User: What is the target?

Advisor: It is the XisI protein of Cyanobacteriota, possibly just one domain of it.

User: The binder is a nanobody, numbered sequentially along its chain. Which site does it cover?

Target: MAVNPNDVQIQVPPTKCDRYRQVVMQFLKQFVGYSGDREEIETQQIFDLQTDRYLILSLGWRGQERVYVALIHLDIQDEKVWIQRNQTESQIEEELIALGIPQEDIVRGLIPPEYRVLAGFNSST

Starting nanobody: QVQLVETGGGLVQAGGSLRLSCAASGNISSMDVVGWYRQAPGKQRELVAAIFSGGSTGYADSVQGRFTISRDNAKNAVYLQMNSLTPEDTAVYFCNALQETRDPPRDLVTYWGQGTQVTVSS

In silico complex, binder last:
Amino acid sequence: MAVNPNDVQIQVPPTKCDRYRQVVMQFLKQFVGYSGDREEIETQQIFDLQTDRYLILSLGWRGQERVYVALIHLDIQDEKVWIQRNQTESQIEEELIALGIPQEDIVRGLIPPEYRVLAGFNSST
Amino acid sequence: QVQLVETGGGLVQAGGSLRLSCAASGNISSMDVVGWYRQAPGKQRELVAAIFSGGSTGYADSVQGRFTISRDNAKNAVYLQMNSLTPEDTAVYFCNALQETRDPPRDLVTYWGQGTQVTVSS
């Protein structure tokens, strides 16, 4: 029996986290390619949609020096975007806000937990 | 690079008030958060109040409603107004400031003051 073309698909609106995943991946995709004088430094994107961990790694060699560093580490946790690491010149919080993530849903992971608990910004790990 | 100096401590009777000041040698408005810690003899250092760069504040339950943290960018200082003091508030009070550096390598820089003694007598 052929599929009836009049069947209506019910569209489920994206969840808050679905929107944040799209924003985070959109933002992070700008960090690609190779760098260094001979393009010996690679930038890798590591997107784990099952655990919501999003990393940009820089790795390679600069002469005899091993380069291996996490440039950016973002998590989506408890319906918020956590900035765990930023070793780029990008102002990540401001850019995420410009892409539609409310400031109250951005957590700066570098701030010690006792400050965050005191202010009530984040009650989860 | 940034120096923090606390003033305003002293001896006060229970029920009284004190205002602590944390003056910075650098730009206090560039700090991501400034907090007040206290440490009583034999106890661990405890965060009691914080003010964030956006102006939001937070307080430990033990001081909520009695202490008020504020920032004056023109005077380059953070204040802790302490009202309704009790002997349990007796401690050395420390100013702490945290700053994420703007350019790579981005690190969290921590600044501590030397502390000011607050003694509340019954």
């Amino acid at each position: 029996m052929a599929v009836n073309p009049n069947d209506v698909q019910i569209q489920v609106p994206p969840t808050k986290c679905d929107r944040y995943r799209q924003v985070v991946m959109q933002f992070l995709k700008q960090f690609v390619g190779y760098s260094g004088d001979r393009e010996e430094i690679e930038t890798q994107q590591i997107f784990d949609l099952q655990t919501d961990r999003y990393l940009i790694l820089s790795l390679g060699w600069r002469g005899q020096e091993r380069v291996y560093v996490a440039l950016i580490h973002l998590d989506i946790q408890d319906e918020k975007v956590w900035i765990q690491r930023n070793q780029t010149e990008s102002q990540i919080e401001e850019e995420l806000i410009a892409l539609g993530i409310p400031q109250e849903d951005i957590v700066r992971g570098l701030i010690p937990p006792e400050y965050r608990v005191l202010a009530g910004f984040n009650s989860s790990t | 690079q940034v120096q923090l100096v606390e003033t305003g401590g002293g001896l006060v009777q229970a029920g009284g008030s004190l205002r602590l000041s944390c003056a910075a040698s650098g730009n206090i408005s560039s700090m991501d958060v400034v907090g007040w810690y206290r440490q009583a003899p034999g106890k661990q250092r405890e965060l009691v109040a914080a003010i964030f760069s956006g102006g939001s504040t937070g307080y430990a339950d033990s001081v909520q409603g009695r202490f008020t943290i504020s920032r004056d960018n023109a005077k380059n200082a953070v204040y802790l107004q302490m009202n309704s003091l009790t002997p349990e508030d007796t401690a050395v009070y420390f100013c702490n400031a945290l700053q994420e550096t703007r350019d790579p390598p981005r690190d969290l820089v921590t600044y501590w003051g030397q502390g000011t003694q607050v003694t509340v007598s019954s």

Advisor: It covers the target's helical Glu114, Tyr115 and Leu118, the nearby Arg108, Leu110 and Pro112, and the stretch around Gln87. Every structure and binding outcome here is computed, not measured.

User: With the start as the reference, what about D32P/S56D/D107N/L108F? Binder Asp32 forms a salt bridge with target Arg108, and binder Leu108 rests on Leu110 and Pro112. Ser56 and Asp107 make only glancing contacts.

Advisor: This variant ranks lower. Binder Asn107 hydrogen-bonds to target Arg85, but Pro32 and Glu100 form no salt bridge with Arg108, and Phe108 misses Pro112. Leaving that arginine unpaired may be costly.

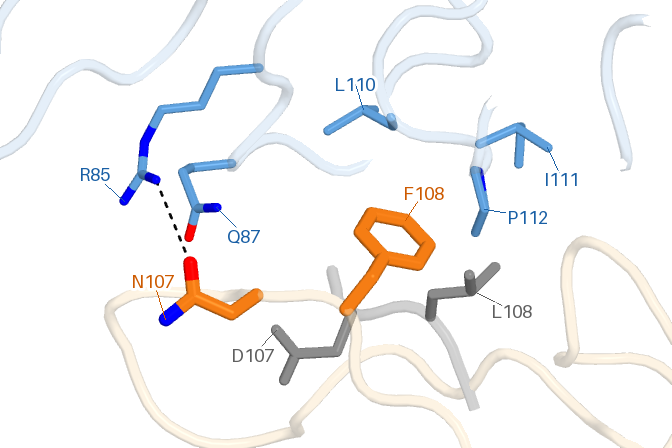
L108F and D107N near target Arg85, Leu110 and Pro112, with old side chains gray, new ones orange and target residues blue. In every panel, a dashed line is a polar contact in that particular model; a bond that most other predictions lack is treated as absent in the text.

User: And G54R/Y59Q, in CDR2? Gly54 has no stable partner, and Tyr59 grazes target Leu118.

Advisor: It ranks higher and becomes the reference. Arg54 pairs with target Glu93 and lies against Gln103, while Gln59 still grazes Leu118. The new charge pair is the likelier cause, though neither mutation appears alone.

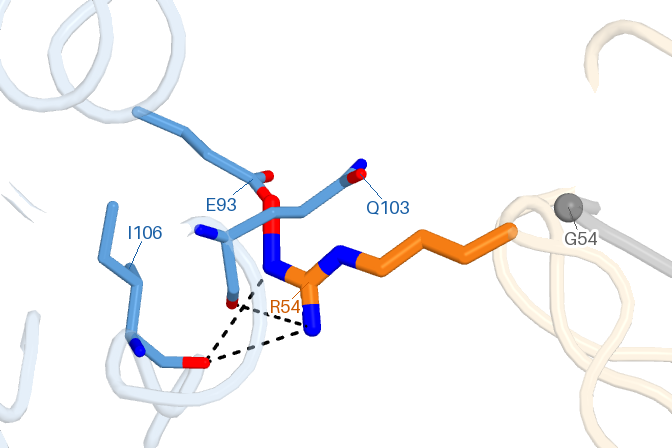
G54R with target Glu93 and Gln103.

User: How does D32Y/R102K fare? Asp32 pairs with target Arg108, and Arg102 brushes Gln91.

Advisor: By the model, it is less likely to bind. Tyr32 leans on Arg108 without a salt bridge, and Lys102 finds no lasting contact. An uncharged ring probably cannot replace the carboxylate.

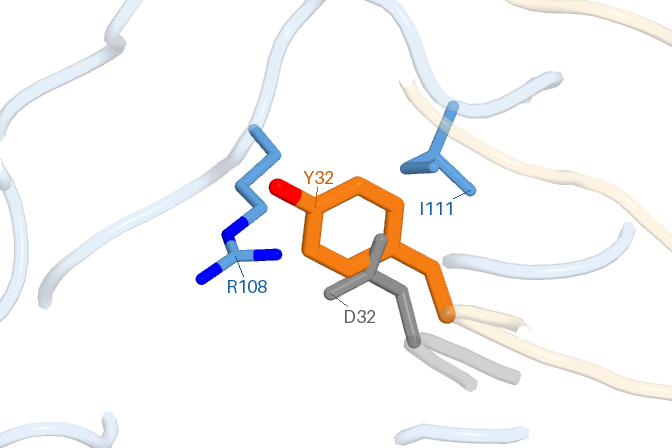
D32Y with target Arg108 and Ile111.

User: What of D32Q/F52Y? Besides Asp32, this changes Phe52, which sits against target Tyr115 and Ala119.

Advisor: The pair ranks lower. Gln32 hydrogen-bonds to Arg108, and Tyr52 trades packing on Tyr115 for a hydrogen bond to its backbone. Neutral hydrogen bonds may be worth less than the contacts they replace.

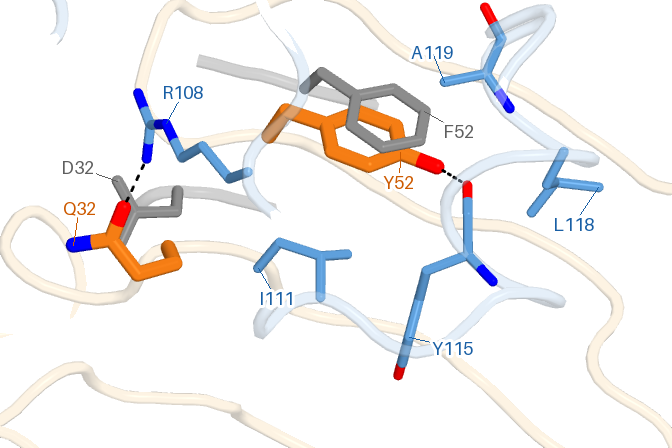
F52Y and D32Q with target Arg108, Tyr115 and Ala119.

User: And V33K/G35L/S56T/N96G? Val33 and Gly35 border target Tyr115, Asn96 hydrogen-bonds to it, and Ser56 has no regular partner.

Advisor: It ranks far lower, and no reliable pose emerges. Added bulk and charge, with Asn96 gone, plausibly spoil the pocket around Tyr115.

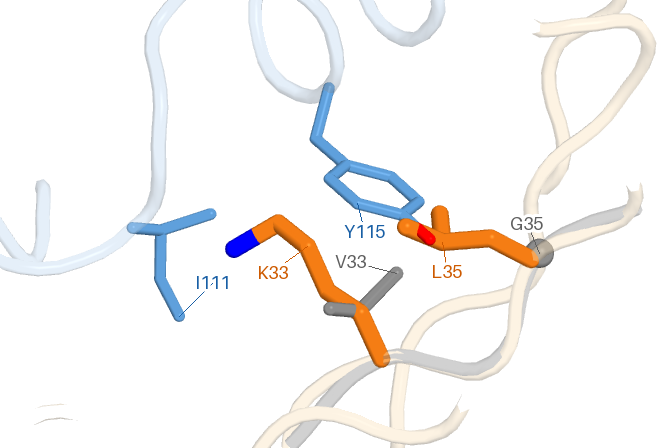
V33K and G35L near target Tyr115, overlaid on the reference pose.

User: What about D32Y/G58V? Asp32 holds target Arg108, and Gly58 skims Leu118 and Asn122.

Advisor: The model finds it far less likely to bind and cannot place it confidently. Tyr32 was less damaging alongside R102K, so valine may add crowding at position 58.

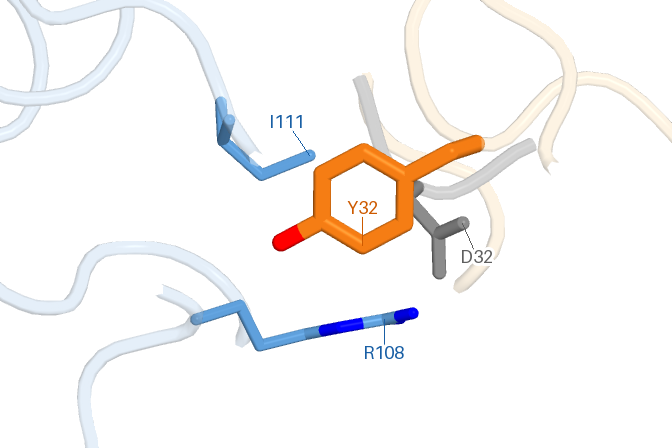
D32Y beside target Arg108 and Ile111.

User: How about V33T/L108K? Val33 contacts target Tyr115, and binder Leu108 contacts Leu110 and Pro112.

Advisor: This ranks far lower. Thr33 still meets Tyr115, and Lys108 shifts from Pro112 to Ile111, but the salt bridges of binder Asp32 and Arg54 vanish. A charge on this hydrophobic patch may unsettle the wider interface.

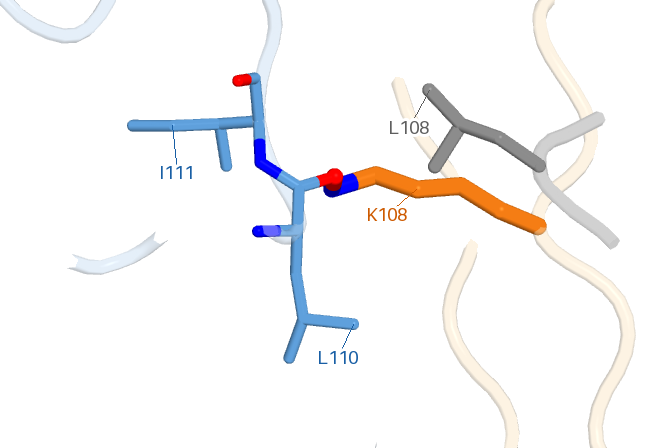
L108K with target Leu110 and Ile111, the old binder overlaid on the new pose.

User: And Q59M/L108F? Gln59 grazes target Leu118, while Leu108 covers Leu110 and Pro112.

Advisor: It falls lower in rank. Met59 adds no contact, Phe108 exchanges Pro112 for Ile111, and binder Glu100 and Pro104 lose packing. The ring may be too bulky for CDR3 to settle as before.

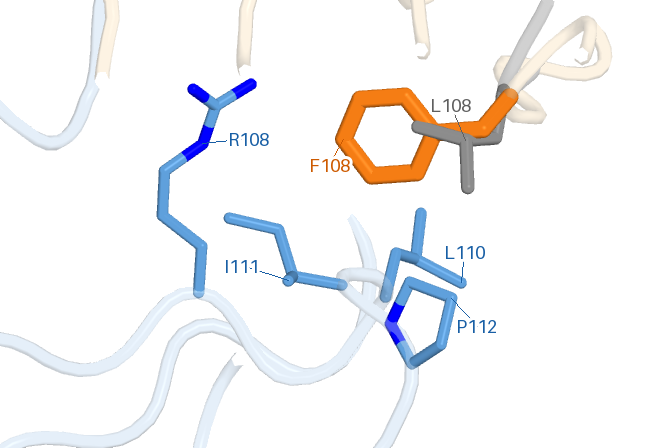
L108F with target Leu110, Ile111 and Pro112.

User: What does D32S/G35D/G55Y/R106L do? Asp32 pairs with target Arg108, Gly35 borders Tyr115, Gly55 is free, and Arg106 contacts Asn86 and the backbone of Gln87, Thr88 and Ser90.

Advisor: Binding is predicted to be far less likely, with no trustworthy pose. Losing the acid at 32 or burying one beside Tyr115 could be responsible, but the mutations cannot be separated.

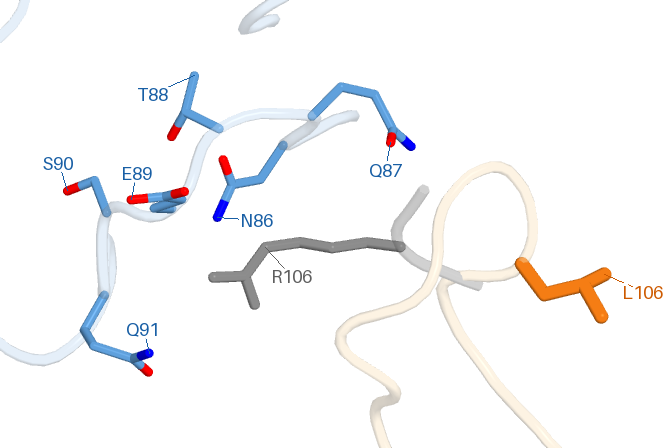
R106L near target Asn86, Gln87 and Thr88, overlaid on the reference pose.

User: And D32E/R54D/R102K/P105D? Asp32 and Arg54 pair with target Arg108 and Glu93, while Arg102 and Pro105 brush Gln91 and Gln87.

Advisor: It ranks higher and is the new reference. Glu32 keeps the Arg108 bridge, Asp54 loses Glu93, and Asp105 has no firm partner. The pose shifts: binder Lys102 hydrogen-bonds to the backbone of Asn86, Thr101 bonds to Gln87, and Phe52 and Pro104 reach Ile111 and Val69. This rearrangement may outweigh the lost bridge.

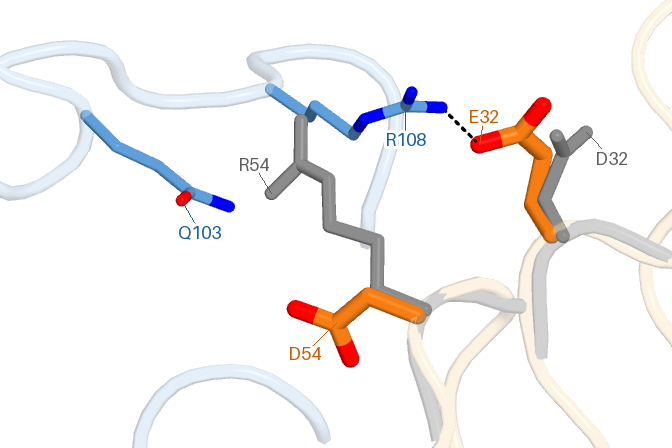
R54D and D32E with target Gln103 and Arg108, the old binder overlaid on the new pose.

User: What about G35F/T101N/L108I? Gly35 borders target Tyr115, Thr101 bonds to Gln87 through its backbone, and Leu108 rests on Leu110.

Advisor: The variant ranks far lower and lacks a dependable pose. Every replacement of Gly35 has come with this result, suggesting that Tyr115 leaves no room for a side chain.

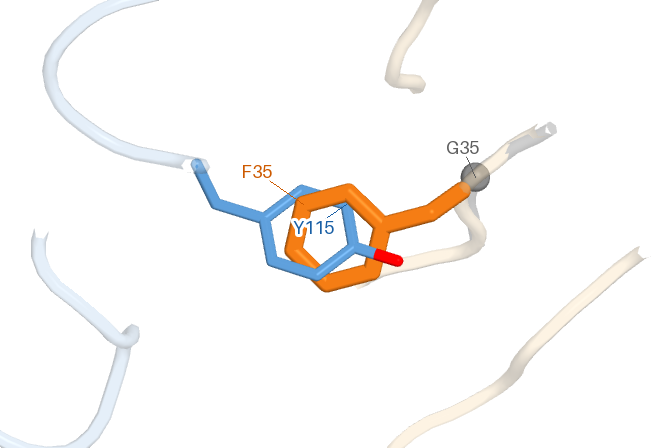
G35F near target Tyr115, overlaid on the reference pose.

User: And E32Y/N96D? Glu32 pairs with target Arg108, and Asn96 hydrogen-bonds to Tyr115.

Advisor: By the model, it is far less likely to bind. Tyr32 spreads over Arg108, Leu110 and Ile111, and Asp96 keeps the hydrogen bond, but binder Tyr37 loses its packing on Glu114. The extra packing apparently cannot offset a lost salt bridge and a new charge beside Tyr115.

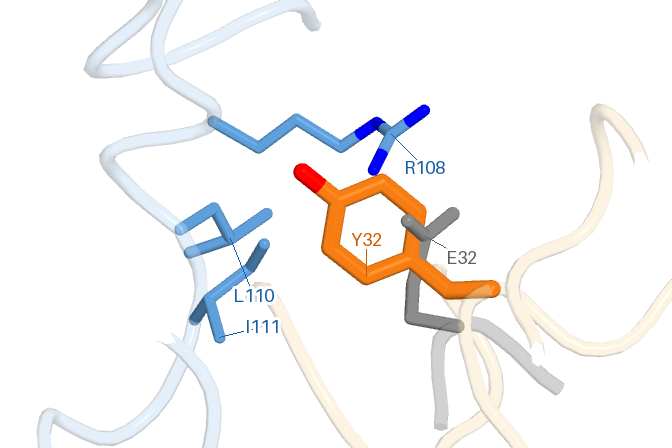
E32Y with target Arg108, Leu110 and Ile111.

User: How does V33F/G58F/D103H do? Val33 meets target Tyr115, Gly58 skims Leu118 and Asn122, and Asp103 grazes Gln87.

Advisor: It ranks far lower, with no convincing placement. Two large rings facing the target helix probably leave it too little space.

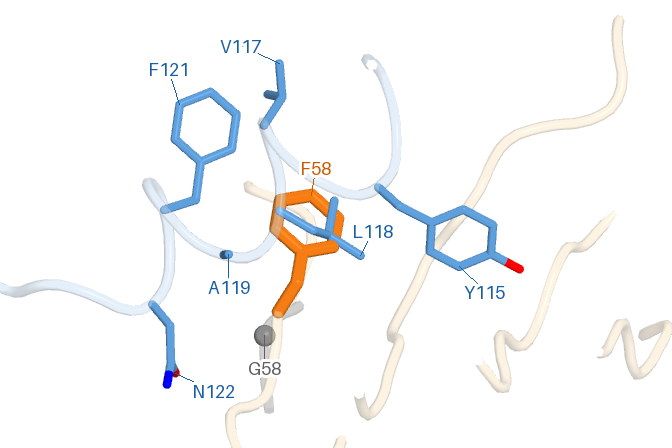
G58F near target Tyr115, Leu118 and Asn122, overlaid on the reference pose.

User: What of D103N/D107T? Asp103 grazes target Gln87, and Asp107 now pairs with Arg85, hydrogen-bonds to Gln87 and touches Leu110.

Advisor: Its rank is far lower. Thr107 keeps Leu110 but offers Arg85 only a hydrogen bond, while Asn103 just brushes Arg85 and Gln87. Removing two acids near that arginine likely costs electrostatic attraction.

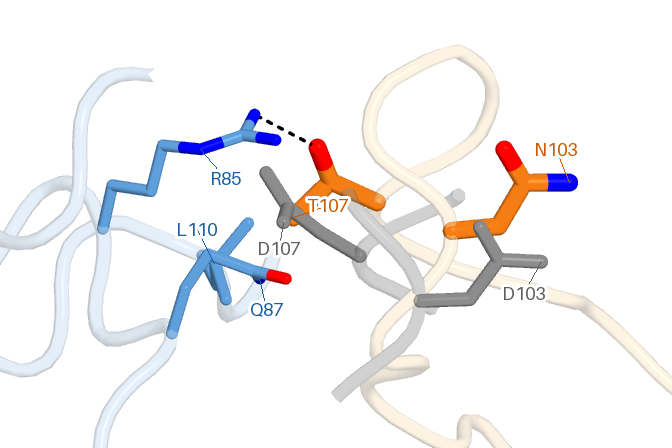
D107T and D103N with target Arg85, Gln87 and Leu110.

User: And D54R/R106N/V109A? Asp54 grazes target Gln103, and neither Arg106 nor Val109 has a stable contact in this pose.

Advisor: This variant ranks higher and becomes the reference. Arg54 bridges both Glu93 and Glu94 and lies against Gln103. Asn106 and Ala109 find no lasting partners, so matching the acidic helix is the probable reason.

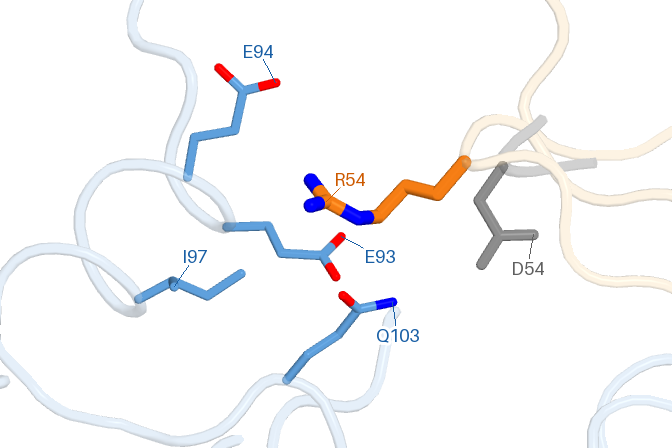
D54R with target Glu93, Glu94 and Gln103.

User: Which design is best overall?

Advisor: That one, which ranks far higher than the start and has a confidently predicted interface. It carries D32E/G54R/Y59Q/R102K/P105D/R106N/V109A.

Final nanobody: QVQLVETGGGLVQAGGSLRLSCAASGNISSMEVVGWYRQAPGKQRELVAAIFSRGSTGQADSVQGRFTISRDNAKNAVYLQMNSLTPEDTAVYFCNALQETKDPDNDLATYWGQGTQVTVSS

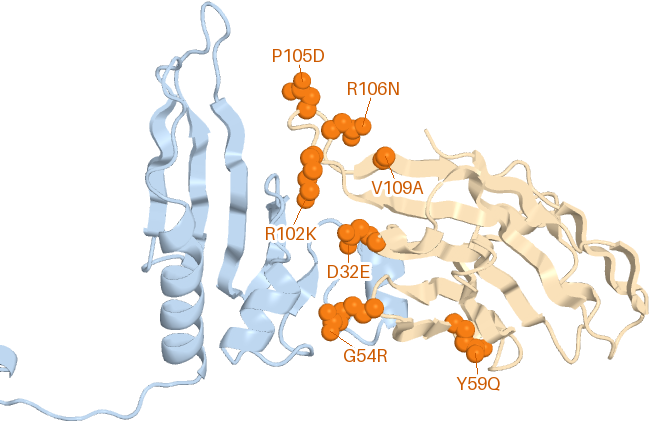
The final complex, target pale blue and binder pale orange, with side chains that differ from the start as orange spheres.

User: So what does this target want?

Advisor: The predictions favor a snug pocket for target Tyr115, made of binder Val33, Gly35, Tyr37, Leu47, Ala50, Phe52 and Leu98, with Asn96 supplying a hydrogen bond. Around it they favor complementary charges: an acid at binder 32 for target Arg108, aspartate at 107 for Arg85, and arginine at 54 for Glu93 and Glu94, although that last pairing is not essential. CDR3 does best with Leu108 on target Leu110 and with residues 101 to 104 hydrogen-bonding along the target's Arg85 to Thr88.

They disfavor neutral residues at binder 32 or 107, bulk at 33, 35 or 58, and replacing Leu108. Because the mutations always come in groups, each of these preferences is an inference.